Designing a minibinder for the UPF0260 protein DCX19_00220

A glutamate leads a run of three acidic residues in a loop between two strands of our target, the bacterial UPF0260 protein DCX19_00220. The starting design, a 75-residue minibinder, meets this site with a short strand and two helices.

Target sequence: MGANEPFWKTKKLSEMTAAEWESLCDGCGKCCLEKVVFEDDGTLAFTNIACKLLDRTTCRCRHYEHRERYVPECKRITPEMLKYYYWLPKTCAYRLLNEGKPLPSWHPLVTGSPMSVRLANMSASGRCVPPKPEEEFQDYIVEWDDL

Starting binder: QRPYRPFRELGHTPDSRLEWMIEMLAKHLERYEAIEDPEEKRAVLERMRRFLRVNLKVYRRLLRAEEEEEEEEGQ

Backbone model:
């Protein structure tokens, strides 16, 4: 009855295989942008400063399997903890599905192409800068519509 | 320049977030008390209100996550 439905429409997040779970990442790289929290009003803002491990062209992590070794504060996205990851960009497939929303029309699983994220301008590729000193972070705050 | 913390340096446990909130509110209160201009005082108060609202939501999320982990371990 739903055998031809894609897995992300029929399975709970906790029911997905590891391969299915990893395929949900659109490769946008936006969760790897540095963020700040303002001390006066507590609001979170994204910068366009990339994590030192992010390849700014491909938006892939250079040391994905051992990323905690290089960036101890990096958090793995799991089904159990996802609802507590309030910093995820609003276009993140993990966030969207956890909120009961569909995948965007440009998502690679929908289009069949890994390039569709960049072509839709929904990727950090070409939009981010290399690592900067923390005292300069405020100068790099961005207000992209897709964060 | 607005004072800020890099997000990755903030604590991600209920206690560490609460400690940061307490520290910031104490600083905001000192600033509020030092301001003479009523419009500036009102602006600081409004920012303090937003700071609390935003960070209480984060704190509650962190608290629920910790409680769910404890329940899973206790079963």
């Amino acid at each position: 009855m739903g055998a031809n439905e894609p897995f992300w429409k029929t399975k709970k997040l906790s029911e997905m295989t590891a391969a299915e779970w990893e395929s949900l990442c659109d490769g946008c790289g936006k969760c790897c942008l540095e963020k700040v929290v303002f001390e006066d009003d507590g609001t979170l803002a994204f910068t366009n400063i990339a994590c030192k491990l992010l390849d700014r062209t491909t938006c892939r992590c250079r040391h994905y399997e051992h990323r905690e070794r290089y960036v101890p504060e990096c958090k793995r996205i799991t089904p159990e903890m996802l609802k507590y990851y309030y910093w995820l960009p609003k276009t993140c497939a993990y966030r969207l599905l956890n909120e009961g929303k569909p995948l965007p029309s440009w998502h690679p699983l929908v289009t069949g192409s890994p390039m569709s994220v960049r072509l839709a301008n929904m990727s950090a590729s070409g939009r981010c800068v290399p690592p900067k000193p923390e005292e300069e972070f405020q100068d790099y705050i961005v207000e992209w519509d897709d964060l | 320049q607005r004072p800020y913390r890099p997000f990755r340096e903030l604590g991600h446990t209920p206690d560490s977030r609460l400690e940061w909130m307490i520290e910031m509110l104490a600083k905001h209160l000192e600033r509020y008390e030092a301001i003479e201009d009523p419009e500036e005082k009102r602006a600081v108060l409004e920012r303090m209100r937003r700071f609390l609202r935003v960070n209480l939501k984060v704190y509650r999320r962190l608290l629920r996550a910790e409680e769910e982990e404890e329940e899973e371990e206790g079963q």

Nothing here is measured: the structures are predictions, and each effect on binding is computed from them. Every mutant is made from and compared with the baseline, the best design so far, and only an improvement replaces it. All swaps are in the binder.

Q: What happens with arginine in place of Val58, in the second helix?

A: It is expected to hurt. Arginine keeps valine's contact with target Tyr86 and adds a hydrogen bond to the target backbone at Gly42. Elsewhere, some contact with target Glu39 and Tyr84 is lost, which may outweigh the gain.

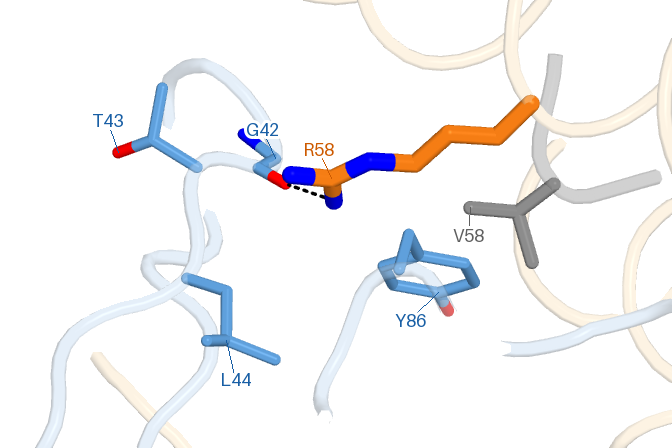
Arginine (orange) in place of Val58 (gray), with target Gly42, Thr43, Leu44 and Tyr86 in blue. Each close-up shows one of several predicted models, with close polar atoms joined by dashes; the text goes by what most predictions agree on, which may be fewer bonds.

Q: What about aspartate in place of Glu68, further along that helix?

A: Predicted binding is about the same, so Glu68 stays. The shorter acid still hydrogen-bonds to target Tyr84 but loses the salt bridge to target Lys83, suggesting that this bridge matters little.

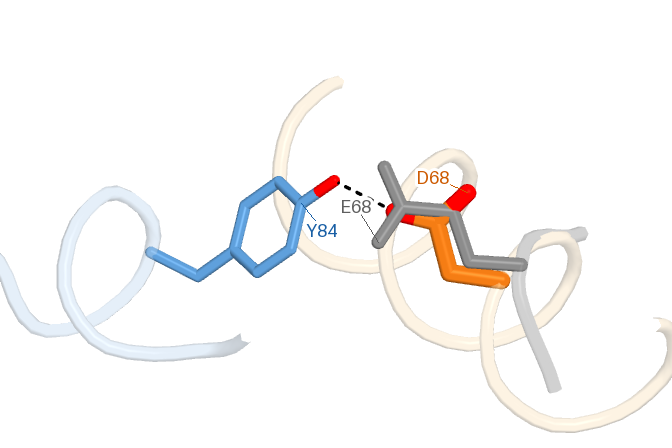
Aspartate in place of Glu68 beside target Tyr84, with the old binder overlaid on the new pose.

Q: How does histidine fare in place of Arg47, earlier in the same helix?

A: The mutant is a poorer predicted binder. Arginine forms a salt bridge with target Asp40, which histidine, shorter and mostly uncharged, only grazes. Losing that charge pair probably contributes.

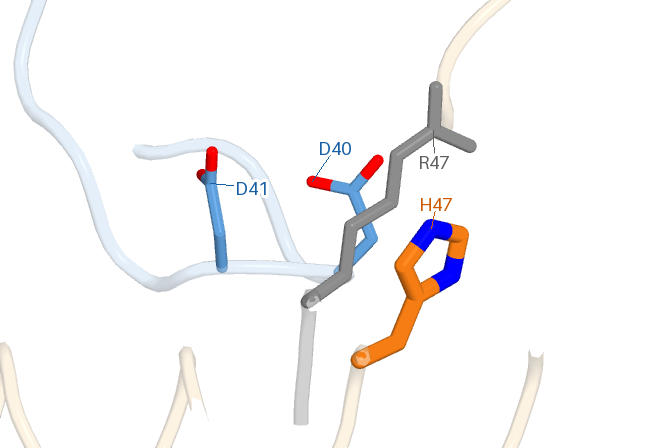
Histidine in place of Arg47, with target Asp40 and Asp41.

Q: And histidine in place of Met24, in the first helix?

A: This is expected to hurt badly. Methionine rests against target Glu39, whereas histidine finds no lasting partner, and binder His28 and Phe51 lose their hold on that glutamate too. A rigid polar ring may fit this space poorly.

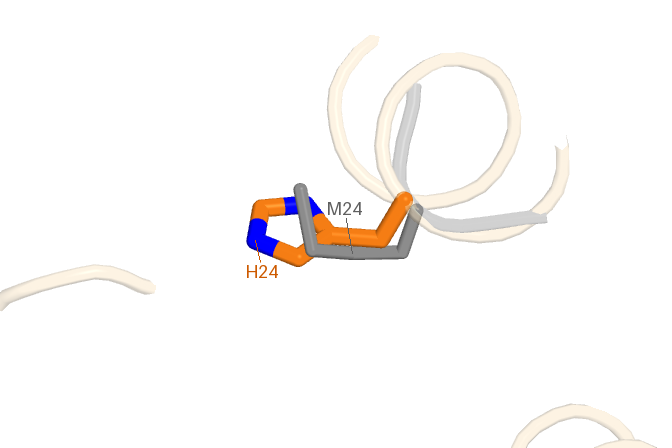
Histidine in place of Met24, with the old binder overlaid on the new pose and no target residue near enough to draw.

Q: What if each helix takes a swap, asparagine in place of His28 and threonine in place of Val54?

A: By the model, binding is about as likely as before, and neither is kept. Asparagine preserves histidine's hydrogen bond to the backbone of target Glu39, while threonine loosens valine's contact with target Gly42. A new salt bridge from binder Lys27 to target Glu39 may compensate.

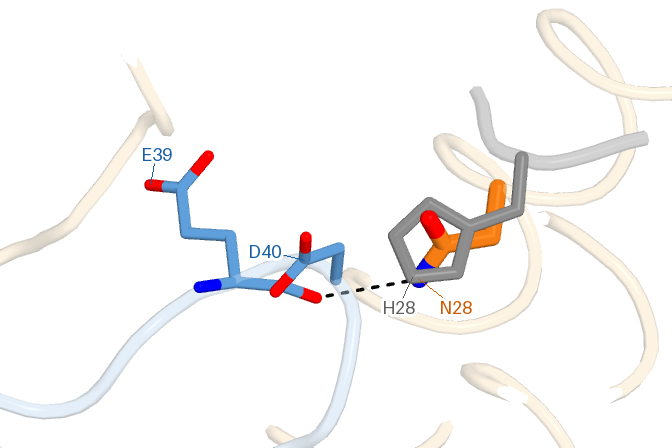
Asparagine in place of His28, with target Glu39 and Asp40.

Q: What comes of arginine in place of both Glu9, in the loop after the strand, and Val54?

A: We get a better predicted binder, and both swaps enter the baseline. Glu9 sits near the like charge of target Glu134, while Arg9 forms salt bridges with it and target Glu73. Val54 simply touches target Gly42; Arg54 adds a salt bridge to target Asp41 and hydrogen bonds to that residue's backbone and target Thr43. Both plausibly suit this acidic surface, but this mutant cannot divide the credit.

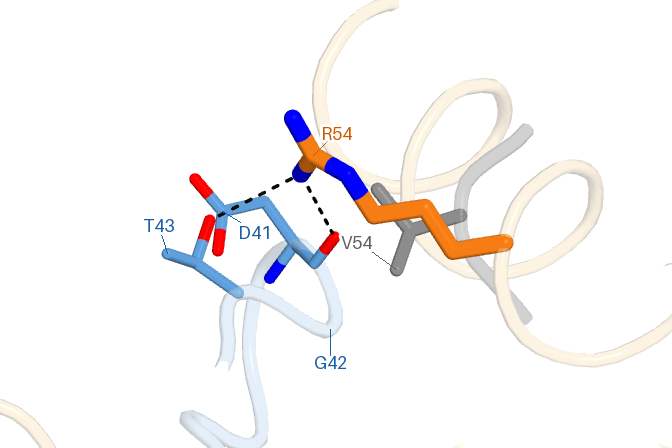
Arginine in place of Val54, with target Asp41, Gly42 and Thr43.

Q: How about threonine in place of Pro3, just before the strand, with glycine in place of Arg9?

A: The mutant is much less likely to bind, by the model. Threonine keeps proline's backbone pairing with target Glu39 and adds a hydrogen bond, but glycine forfeits the bridges to target Glu73 and Glu134. Lost charge or a floppier chain could be responsible.

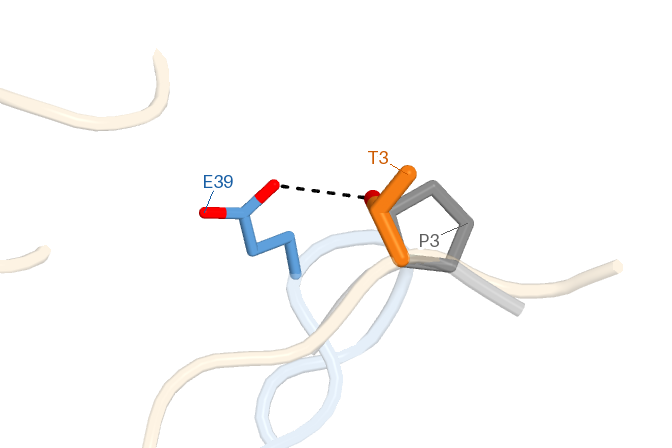
Threonine in place of Pro3, with target Glu39.

Q: What does valine do in place of Met24?

A: It is expected to help, and it joins the baseline. Valine lies against target Glu39 as methionine does, and binder Trp20 now touches and hydrogen-bonds to that glutamate. Unlike histidine, a compact nonpolar side chain may let its neighbours settle around the target's loop.

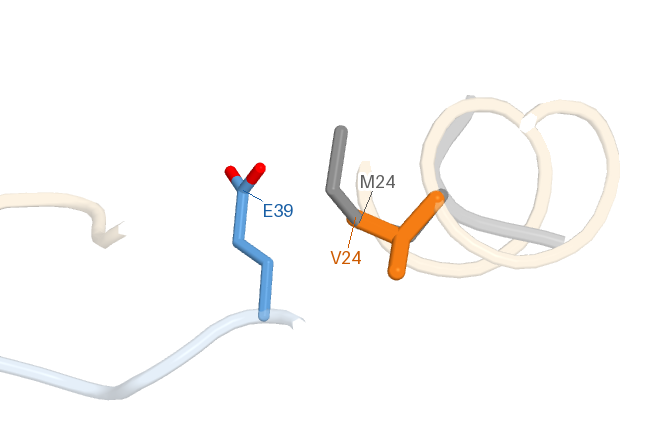
Valine in place of Met24, with target Glu39.

Q: And leucine in place of Pro6, in the strand?

A: The prediction hardly moves, and proline stays. Both side chains lean on target Glu134 and Phe137, so either nonpolar shape seems to serve.

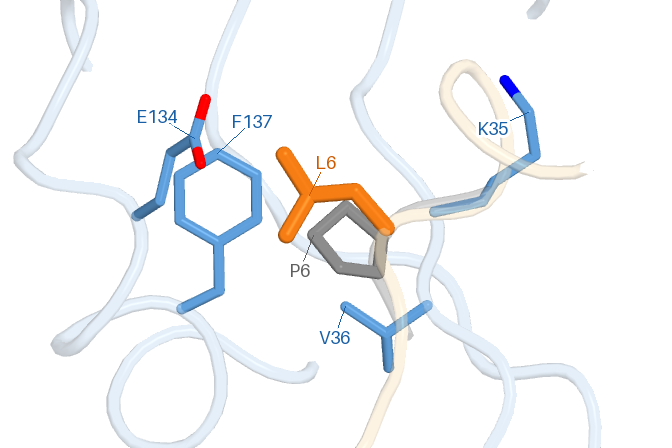
Leucine in place of Pro6, with target Lys35, Val36, Glu134 and Phe137.

Q: What follows from asparagine in place of Trp20 and methionine in place of Arg61, one in each helix?

A: The result is a far poorer predicted binder. In the baseline, Trp20 meets target Val37 and Glu39, and Arg61 meets target Lys83 and Tyr84. The mutant cannot be placed reliably on the target, so its contacts are unknown and neither swap can be singled out.

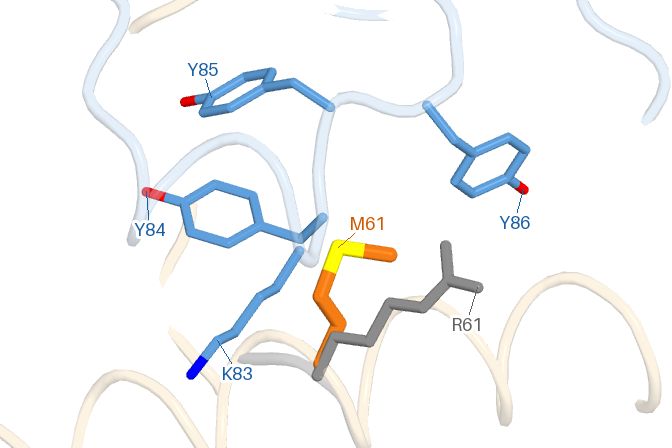
Methionine in place of Arg61, overlaid on the baseline pose, with target Lys83, Tyr84, Tyr85 and Tyr86.

Q: What about phenylalanine in place of Arg47 with leucine in place of Phe51, a helical turn apart?

A: Together they are expected to hurt greatly. The original pair covers the target's loop from Glu39 to Gly42. Removing a positive charge and a broad ring may undo that fit, though the mutant yields no trustworthy pose to check.

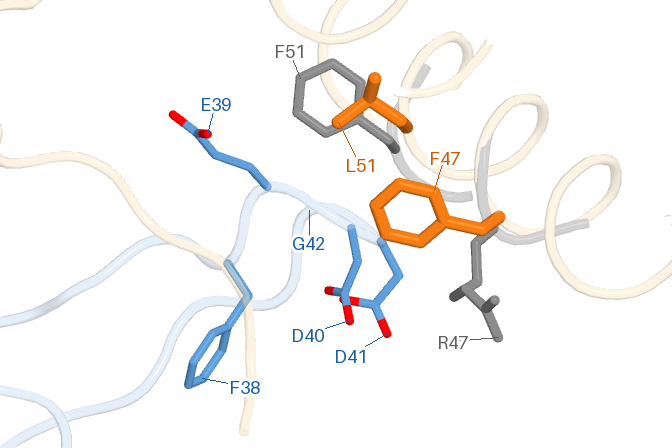
Phenylalanine in place of Arg47 and leucine in place of Phe51, overlaid on the baseline pose, with target Phe38 through Gly42.

Q: On the present baseline, what does arginine do in place of Val58?

A: It makes binding more likely, by the model, and is carried forward. As before, it keeps target Tyr86 and gains the backbone of target Gly42, but now binder Arg64 and Glu68 gain contacts with target Tyr84 instead of losing them. Its own contacts do not explain the reversal, which presumably depends on the swaps adopted since.

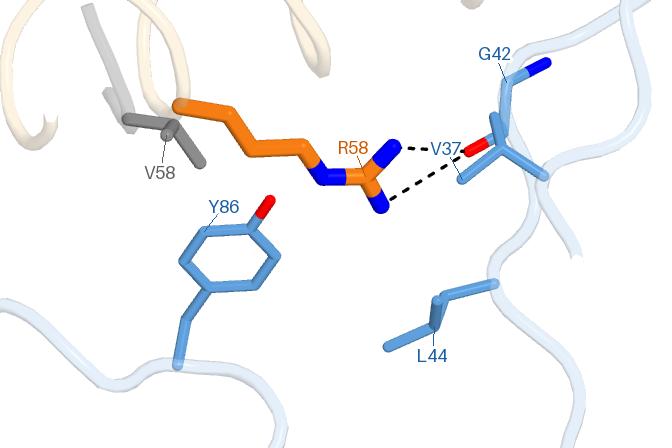
Arginine in place of Val58, with target Val37, Gly42, Leu44 and Tyr86.

Q: How does asparagine fare in place of Arg54?

A: It makes a much poorer predicted binder. Asparagine still reaches target Gly42 and the backbone of Asp41, but loses the salt bridge to Asp41 and the hydrogen bond to target Thr43. Arginine's charge and reach appear to matter.

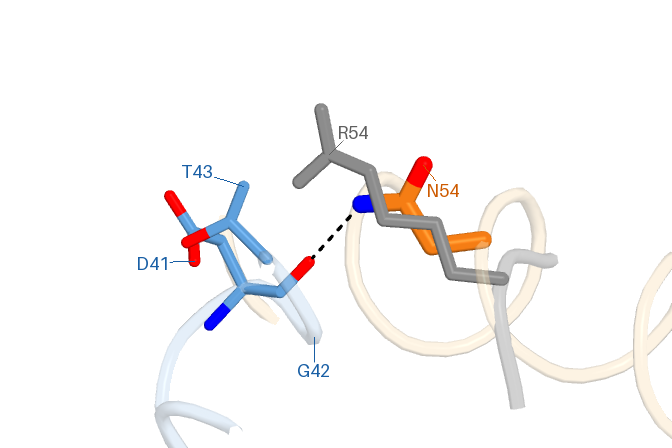
Asparagine in place of Arg54, with target Asp41, Gly42 and Thr43.

Q: What of glutamate in place of Arg8, in the loop, with phenylalanine in place of Glu72, late in the second helix?

A: They are expected to make little difference, and the baseline stands. Glu8 trades a salt bridge with target Glu34 for a like charge near target Glu73, while position 72 goes from marginal contact to none that lasts. The contacts do not explain why this charge reversal is tolerated.

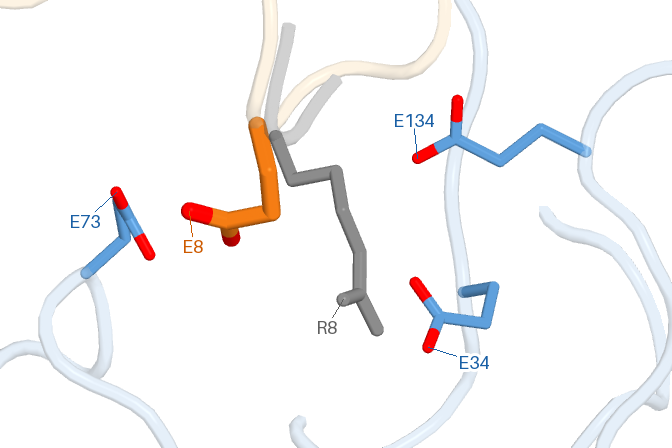
Glutamate in place of Arg8, with target Glu34, Glu73 and Glu134.

Q: And leucine in place of Arg54?

A: The model finds this mutant less likely to bind. Leucine rests on target Gly42 and Thr43 without arginine's salt bridge or hydrogen bonds. That nonpolar contact may be why it costs less than asparagine.

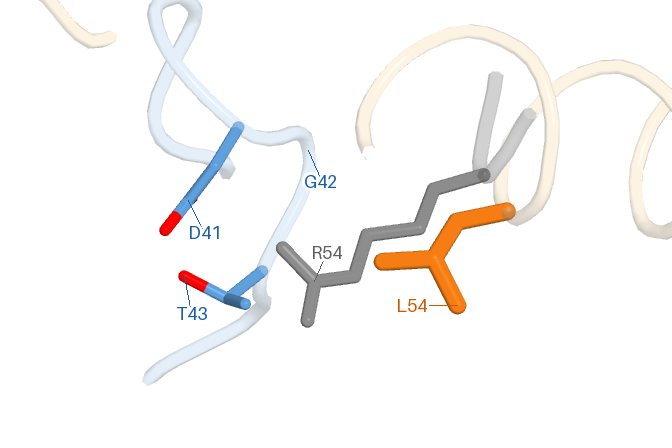
Leucine in place of Arg54, with target Asp41, Gly42 and Thr43.

Q: What happens with glutamate in place of Arg5, in the strand, and histidine in place of Arg50, in the second helix?

A: These swaps are expected to hurt severely. Arg5 pairs with the backbone of target Val37 and forms a salt bridge with target Glu39, whereas Arg50 only brushes target Asp41. Neither replacement holds a contact, and the binder shifts. Repulsion between Glu5 and the acidic loop is a plausible cause, though it is not tested alone.

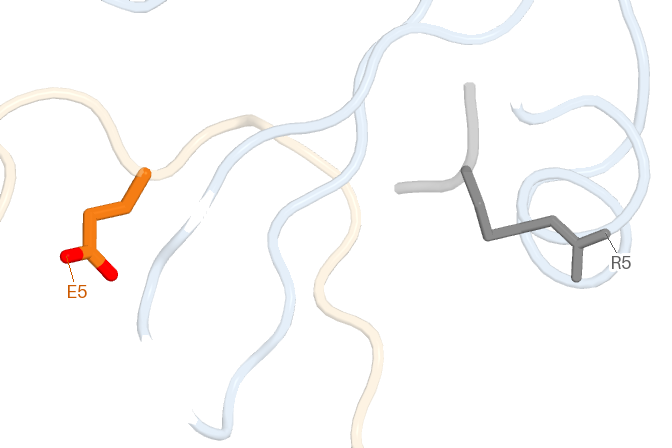
Glutamate in place of Arg5, with the old binder overlaid on the new pose and no target residue near enough to draw.

Q: What about phenylalanine in place of Tyr4, in the strand, with tryptophan in place of Arg54?

A: By the model, this mutant is far less likely to bind. Phenylalanine still nestles among target Val36, Phe38, Phe137 and Gln138, but lacks the hydroxyl that bonds to the target backbone at Glu134, Glu135, Phe137 and Gln138. Tryptophan touches target Gly42, Thr43 and Tyr86 but gives up arginine's polar links. Either loss could contribute.

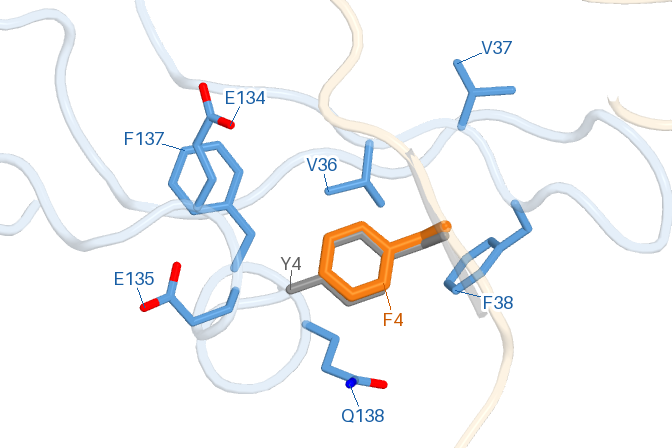
Phenylalanine in place of Tyr4, with target residues including Val36, Phe38, Phe137 and Gln138.

The best design overall has arginine in place of Glu9, Val54 and Val58, and valine in place of Met24. It is a far better predicted binder than the start, and its interface is modelled with confidence.

Final binder: QRPYRPFRRLGHTPDSRLEWMIEVLAKHLERYEAIEDPEEKRAVLERMRRFLRRNLKRYRRLLRAEEEEEEEEGQ

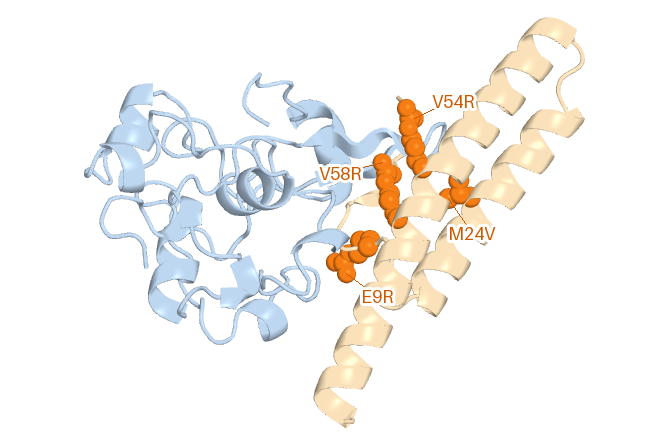
The final complex, with the target pale blue, the binder pale orange and the changed side chains as orange spheres.

For this target, the predictions favor a binder that pairs its strand with the target's and surrounds the acidic loop, Glu39 to Asp41, with long, positive side chains. The evidence is clearest for arginine at binder position 54, followed by 47. Arginines at 5 and 9 are supported only by paired swaps, as are Tyr4, Trp20, Phe51 and Arg61. Position 24 does best with a compact nonpolar residue against target Glu39, and arginine at 58 is favored only on the baseline carrying Arg9, Val24 and Arg54.

Binder positions 6, 8, 28, 68 and 72 look more forgiving of the swaps tried. What the predictions advise against is histidine at 24 or 47, an uncharged residue at 54 and, more tentatively, an acid at 5 or 9, where it would face the target's own.